Designing a minibinder for a MarR family regulator

The surface this binder covers is a patch of β-strands and their connecting loops, bordered by helices, on a putative MarR family transcriptional regulator from Actinomycetota.

Target sequence: MTQVPWLDDHQQRVWRAWLQVNGRLTAQMQRNMQADAGLSLPDFEVLVMLTDVESGSVRVSDLARGLQWERSRLSHHLTRMEKRGLVARAECVEDGRGAIVLLTPQGRTAIEAAAPAHVRTVRQLFIDRLDEADLAALNRITDKLLEGLPPQG

Starting binder, 88 residues: MSREEAKEAARRLLEALIKRVRGSKLTPEEFRFLKGAARILSDEGGGIAFRSLVRIARIMAESMKDSSNEELRRLIREALEELEEAER

Here is the predicted structure of the unmutated complex.
């Protein structure tokens, strides 16, 4: 006898609501980021990671690990960002890790201009809609879920 | 002048820049960018493509052209000139 552990009606409603929130929140954040700063959310994520790097540069493999992206996805995205002057790459001839990435001064200007509007978006769409009990419950829920999910790498 | 010699000359100019201007007031952004660029040049990463080094030096020169730090502007331009001469 083969049994599929189907979700019951309540579990399915919770799961679907979670998916809807994630999809609609992401879509609105992308629209706001584009309107406010002319950046995509992936552009913003890359730029944020680069502003946190104390050494001023990072290998593509290390950046991909920190973003939890596939290396080829990041490489293609960086090519587009480089053409826009947001980052620079120093290419390696042969290395499993690939190029080294710098945040350009133009890229730093872009992220510094974008971050305040993005914080306002996150507050308007998510944080300010939740009280302290909601945030505490969400934090407990996300901790439980993340413990069961492997990091990408 | 070979490309290897130009890379070494550019590295020395950037190291002199960093050493010389440590007592100067750099913005955090200027310092971080110079540190990253210097690390790339000084890695002797024989795997770093020469055209990438030239491109990075051009970005440095453009981003710093209006800096009030005249020595920074001069040293960066000198490093770029060394790399561009070797590119030809």
């Amino acid at each position: 006898m083969t049994q599929v552990p189907w979700l019951d009606d309540h579990q399915q409603r919770v799961w679907r609501a979670w998916l809807q929130v994630n999809g609609r929140l992401t879509a609105q954040m992308q629209r706001n980021m584009q309107a406010d700063a002319g950046l995509s959310l992936p552009d913003f994520e890359v730029l944020v990671m680069l502003t946190d790097v104390e050494s001023g540069s990072v290998r593509v493999s290390d950046l991909a690990r920190g973003l939890q992206w596939e290396r080829s996805r990041l490489s293609h995205h960086l090519t587009r960002m480089e053409k826009r002057g947001l980052v620079a790459r120093a290419e390696c001839v042969e290395d499993g890790r690939g190029a080294i990435v710098l945040l350009t001064p133009q890229g730093r200007t872009a992220i510094e201009a974008a971050a305040p509007a993005h914080v306002r978006t996150v507050r308007q769409l998510f944080i300010d809609r939740l009280d302290e009990a909601d945030l505490a419950a969400l934090n407990r829920i996300t901790d439980k879920l993340l413990e069961g999910l492997p990091p990408q790498g | 002048m070979s490309r290897e010699e130009a890379k070494e000359a550019a590295r020395r100019l950037l190291e002199a820049l960093i050493k010389r201007v440590r007592g100067s007031k750099l913005t955090p952004e200027e310092f971080r960018f110079l540190k990253g660029a210097a690390r790339i040049l000084s890695d002797e990463g024989g795997g770093i493509a020469f055209r990438s080094l030239v491109r990075i030096a051009r970005i440095m020169a453009e981003s710093m052209k209006d800096s009030s730090n005249e020595e920074l502007r001069r040293l960066i331009r000198e490093a770029l000139e060394e790399l561009e001469e070797a590119e030809r």

All structures and binding changes here are computed, not measured. Every edit is made in the binder, and each mutant is compared with the baseline, the best design so far.

Does G47→E reduce the binder's affinity for the target? Prediction: no, affinity seems to increase. The starting design has no reliable placement on the target. With glutamate in this loop position, the binder forms salt bridges to target R59 and R97, and its backbone hydrogen-bonds to that of target V93. An acid facing these arginines probably helps anchor the loop. This mutant becomes the baseline.

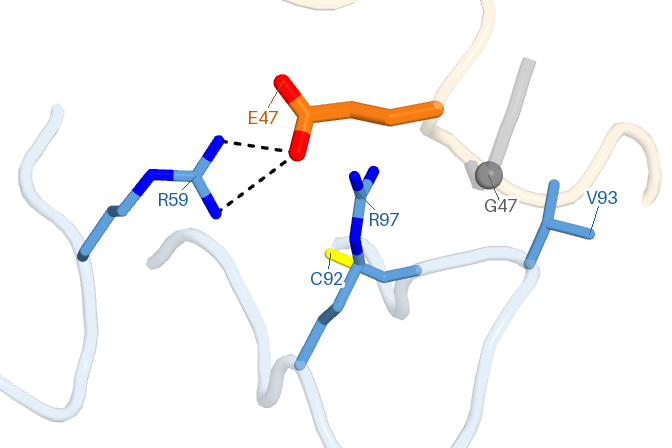
G47→E with target R59, C92, V93 and R97; close-ups show the old side chain in gray, the new one in orange and target residues in blue. Dashes in these pictures mark polar contacts in a single prediction; the text follows the consensus of the predictions, so the two can differ.

Does binding survive A49→R intact? Prediction: yes, and it improves. The loop alanine offers only a backbone hydrogen bond to target E91. Arginine keeps it, lies against target E91 and V93, hydrogen-bonds to the backbone of C92 and V93, and forms a salt bridge with D95. Its reach and positive charge seem to suit this acidic stretch, although binder R32 loses contact with target G56. The edit is kept.

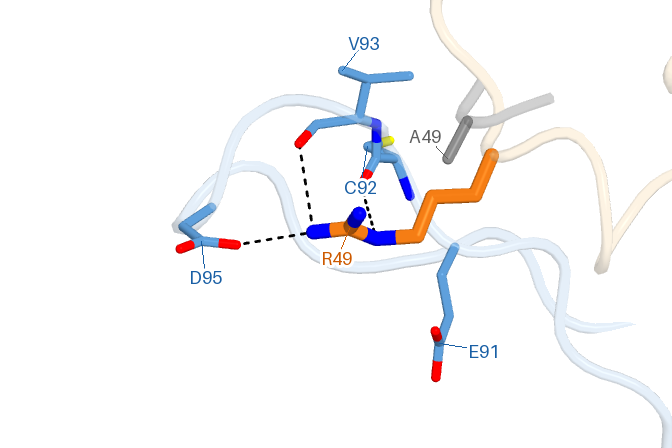
A49→R with target E91, C92, V93 and D95.

Would a mutant with I40→S, E47→P and I56→L be preferred over the baseline? Prediction: no, the baseline binds far better. The mutant has no dependable pose. Serine removes the nonpolar side chain that rests on target A90, I100 and L102, and proline can make neither salt bridge of binder E47. Binder I56 only grazes the target, so the first two edits are the likelier causes, though none is isolated.

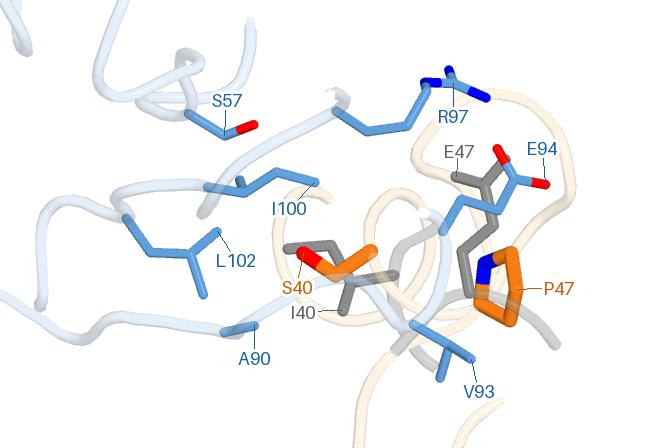
E47→P and I40→S with target residues including A90, V93, R97, I100 and L102.

Does A57→M reduce affinity? Prediction: yes, affinity seems to decrease. Neither residue at this helix 3 position makes lasting contact with the target, but the binder's loop contacts change. Binder I48 gains packing on target E91 and C92, while binder E47 loses its salt bridge to target R59 and binder R49 its hydrogen bond to the target V93 backbone. The larger side chain may disturb the loop indirectly. Alanine stays.

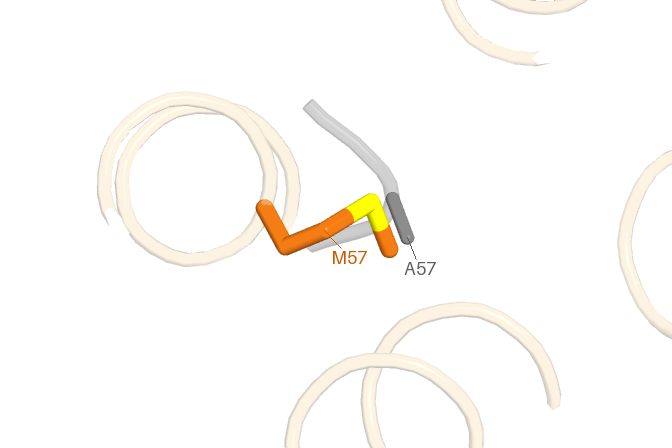
A57→M, with no target residue near enough to draw.

Does binding survive E47→G with R49→D? Prediction: no, it weakens sharply. The model cannot place this mutant with confidence. Glycine gives up the salt bridges to target R59 and R97, and aspartate puts a negative charge where arginine paired with target D95. Either could contribute, and both are discarded.

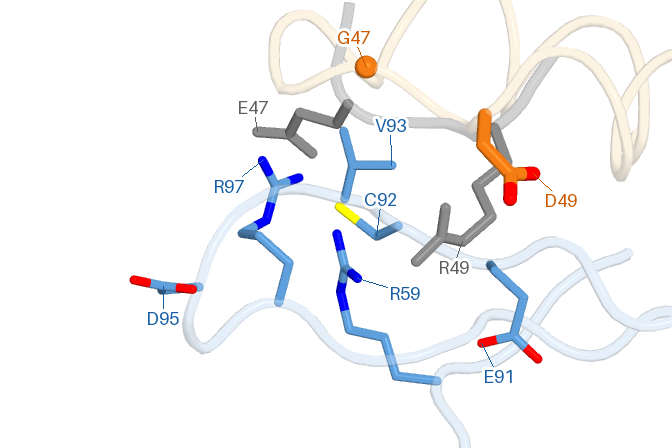
R49→D and E47→G with target R59, E91, C92, V93, D95 and R97.

Would a mutant with G36→A and I56→V be preferred for engaging the target? Prediction: yes, it binds better. In helix 2, glycine only skims target S55, G56, S57 and L102, whereas alanine sits against G56. In helix 3, the smaller valine packs on target L102, which isoleucine merely brushed. Binder R32 regains target G56, and binder I40 loses target I100. The helices may fit more snugly, but the credit cannot be divided. Both edits enter the baseline.

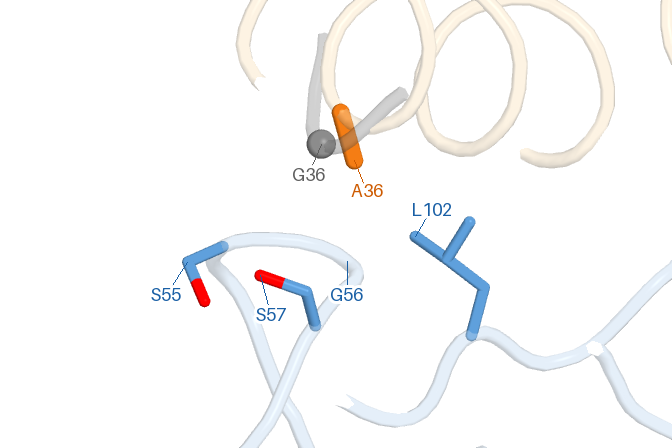
G36→A with target S55, G56, S57 and L102.

Do E29→Q and E30→Q together reduce affinity? Prediction: yes, affinity seems to fall steeply. In helix 2, binder E29 lies against target R108 and near the like-charged E112, while binder E30 has no consistent partner. Removing a repulsion might be expected to help, yet no reliable pose remains, and the old contacts do not explain why. The baseline stands.

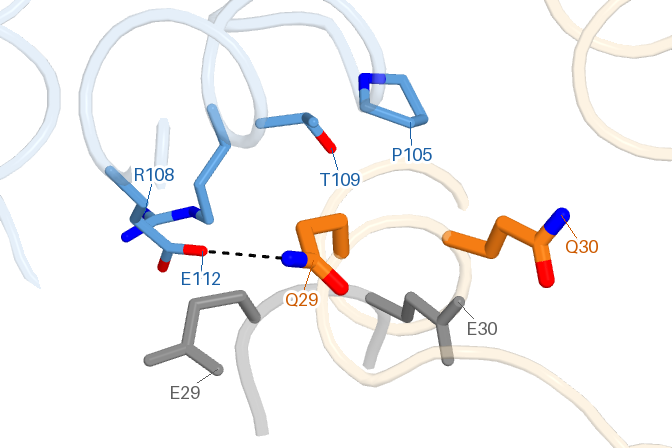
E29→Q and E30→Q with target P105, R108, T109 and E112.

Does binding survive A37→V intact? Prediction: no, it weakens greatly. Alanine and valine at this helix 2 position both make only glancing contact with target L102, and binder I59 gains packing on target A88. Nothing in these contacts accounts for so large a loss. The mutant is set aside.

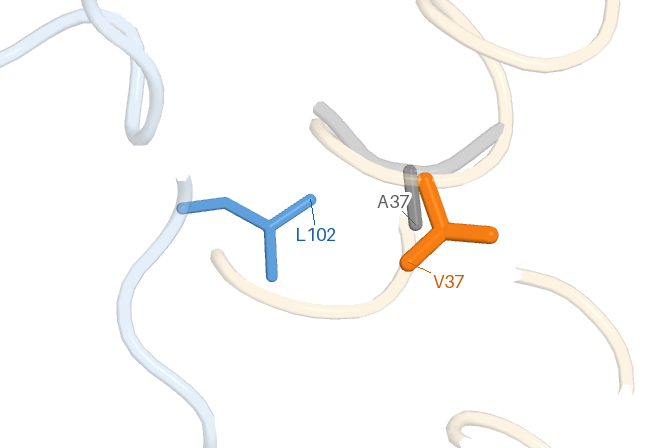
A37→V with target L102.

Would a mutant combining E29→Q, E30→Q and A37→V be preferred over the baseline? Prediction: yes, it binds better. Binder Q29 packs on target P105 and R108 and hydrogen-bonds to E112, where glutamate had met a like charge. Binder Q30 also reaches target P105, while binder V37 still only grazes target L102. Binder R32 moves from target G56 to R108, binder R39 gains target S55, binder I48 gains target I100, and binder I40 loses target A90.

The glutamine pair and the valine each fare badly without the other, so the gain belongs to the combination, perhaps through a small shift in how helix 2 sits. All three edits are carried forward.

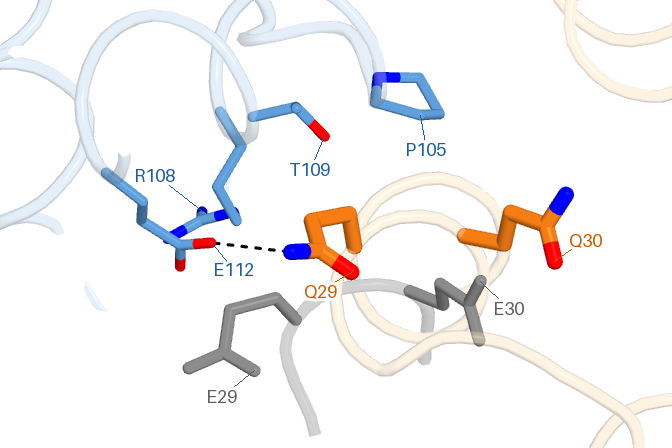
E29→Q and E30→Q with target P105, R108, T109 and E112.

Does S52→M reduce affinity? Prediction: yes, affinity seems to drop a long way. This helix 3 serine nestles against target A90 and E91 and hydrogen-bonds to the E91 backbone. With methionine, the placement becomes uncertain. A long side chain with no hydroxyl probably fits poorly so close to the target strand. Serine stays.

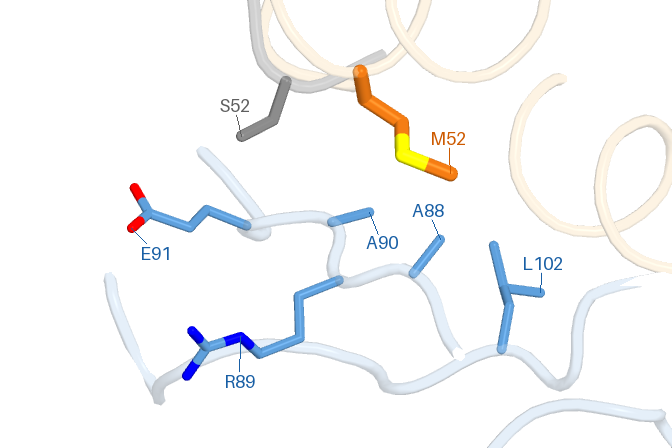
S52→M with target A88, R89, A90, E91 and L102.

Does binding survive S24→K with I40→V? Prediction: no, it weakens markedly. The binder adopts a different pose, in which valine lacks isoleucine's contact with target L102. The loop lysine brushes target E91, where serine had no regular partner. A shorter side chain at binder position 40 may loosen the original fit, but the lysine could also be responsible. Neither is kept.

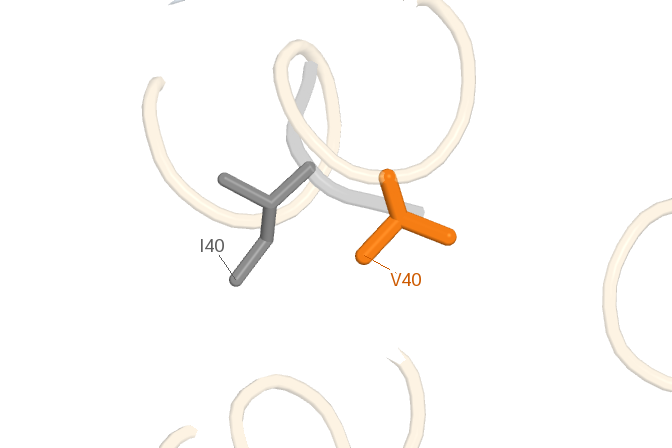
I40→V, with no target residue near enough to draw.

Would a mutant with R12→E and K25→G be preferred for engaging the target? Prediction: yes, it binds better. These positions, in helix 1 and a loop, have no persistent target contact before or after, and binder I59 loses its packing on target A88. The contacts leave the gain unexplained, though a change in overall charge or loop flexibility is possible. Both edits join the baseline.

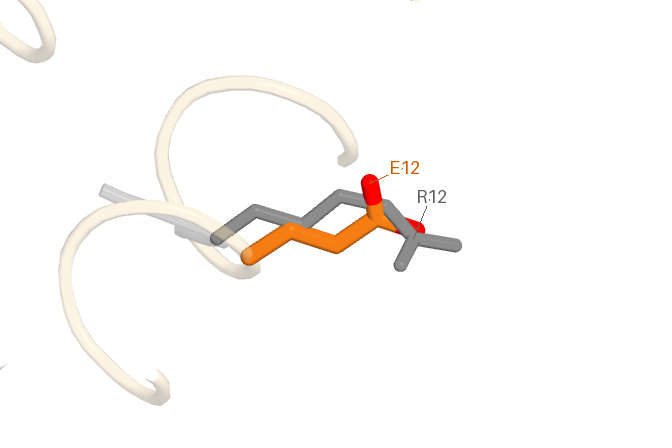
R12→E, with no target residue near enough to draw.

Do F33→L, A36→L and R49→E together reduce affinity? Prediction: yes, affinity seems to decrease greatly. No convincing pose is found. Leucine replaces the aromatic ring that spans target L102, L103, T104 and P105, and another leucine adds bulk where alanine meets target G56. Glutamate reverses the charge facing target D95. Each is a plausible cause, and the baseline is unchanged.

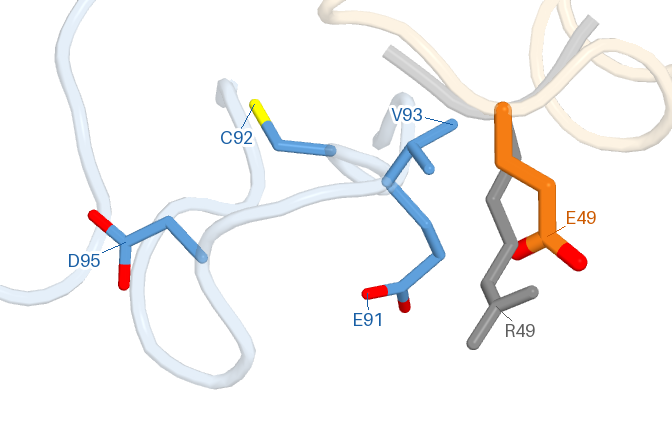
R49→E with target E91, C92, V93 and D95.

Does binding survive E47→T with R49→V? Prediction: no, it is much weaker. The model no longer docks the binder reliably. These short, uncharged side chains cannot form the salt bridges to target R59 and D95, and their branching may also hinder the loop's backbone pairing with target E91 and V93. The charged residues stay.

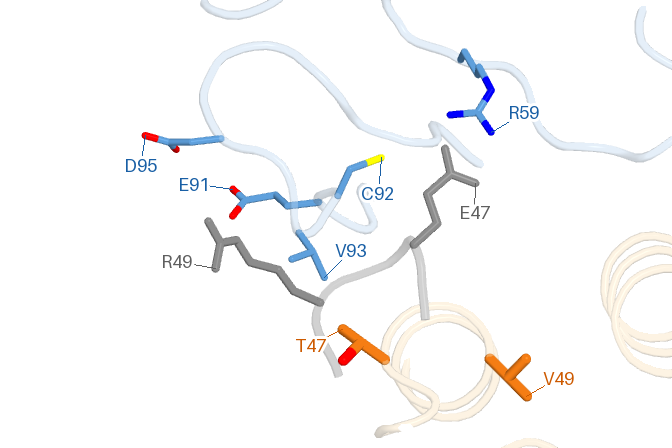
R49→V and E47→T with target R59, E91, C92, V93 and D95.

Would a mutant with R32→W, V37→Q and I59→A be preferred over the baseline? Prediction: no, the baseline binds much better. Binder R32 packs on target R108 despite their shared charge, binder V37 lightly touches target L102, and binder I59 skims target A88 and T104. The mutant has no trustworthy pose. A bulky tryptophan, a polar glutamine or the loss of isoleucine might each upset helix packing, but their effects cannot be separated. All are dropped.

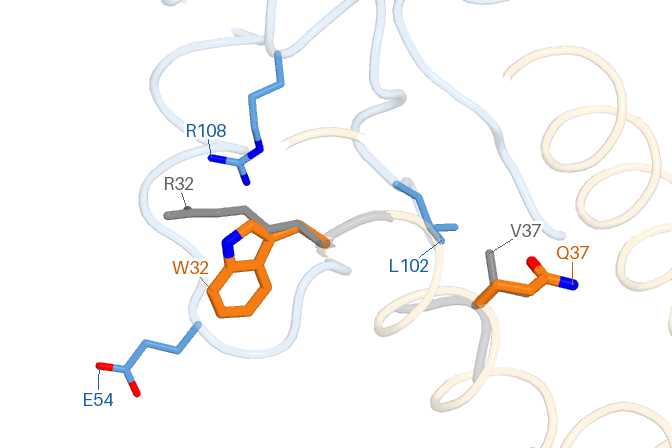
R32→W and V37→Q with target E54, L102 and R108.

The best design carries R12→E, K25→G, E29→Q, E30→Q, G36→A, A37→V, G47→E, A49→R and I56→V. It has a confidently modelled interface and is predicted to bind far better than the start.

Final binder: MSREEAKEAARELLEALIKRVRGSGLTPQQFRFLKAVARILSDEGGEIRFRSLVRVARIMAESMKDSSNEELRRLIREALEELEEAER

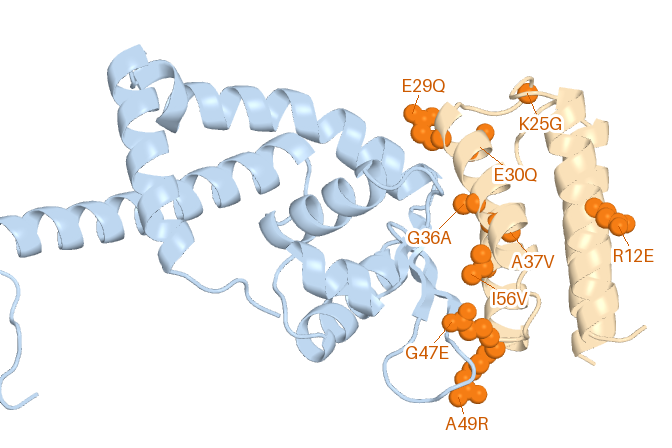
The whole final complex, with the target in pale blue, the binder in pale orange and side chains that differ from the start as orange spheres.

For this target, the predictions most clearly favor a binder loop that pairs with the backbone at target E91 and V93, with glutamate at binder position 47 facing target R59 and arginine at 49 facing target D95. Next to it, they favor a small serine at binder 52, hydrogen-bonded to the target E91 backbone. Binder R55, never varied, adds a salt bridge to target E82.

The rest of the modelled interface is largely packing. Binder F33 and I40 cover target L102, binder I48 and V56 meet target A90, and a small alanine at binder 36 rests on target G56. Near target P105, R108 and E112, the predictions favor neutral glutamines at binder 29 and 30, but only as tested with valine at 37.

They disfavor methionine at binder 52 or 57. On the less direct evidence of combined edits, they also argue against removing or reversing the loop's charges, shrinking binder 33 or 40, and placing leucine at 36.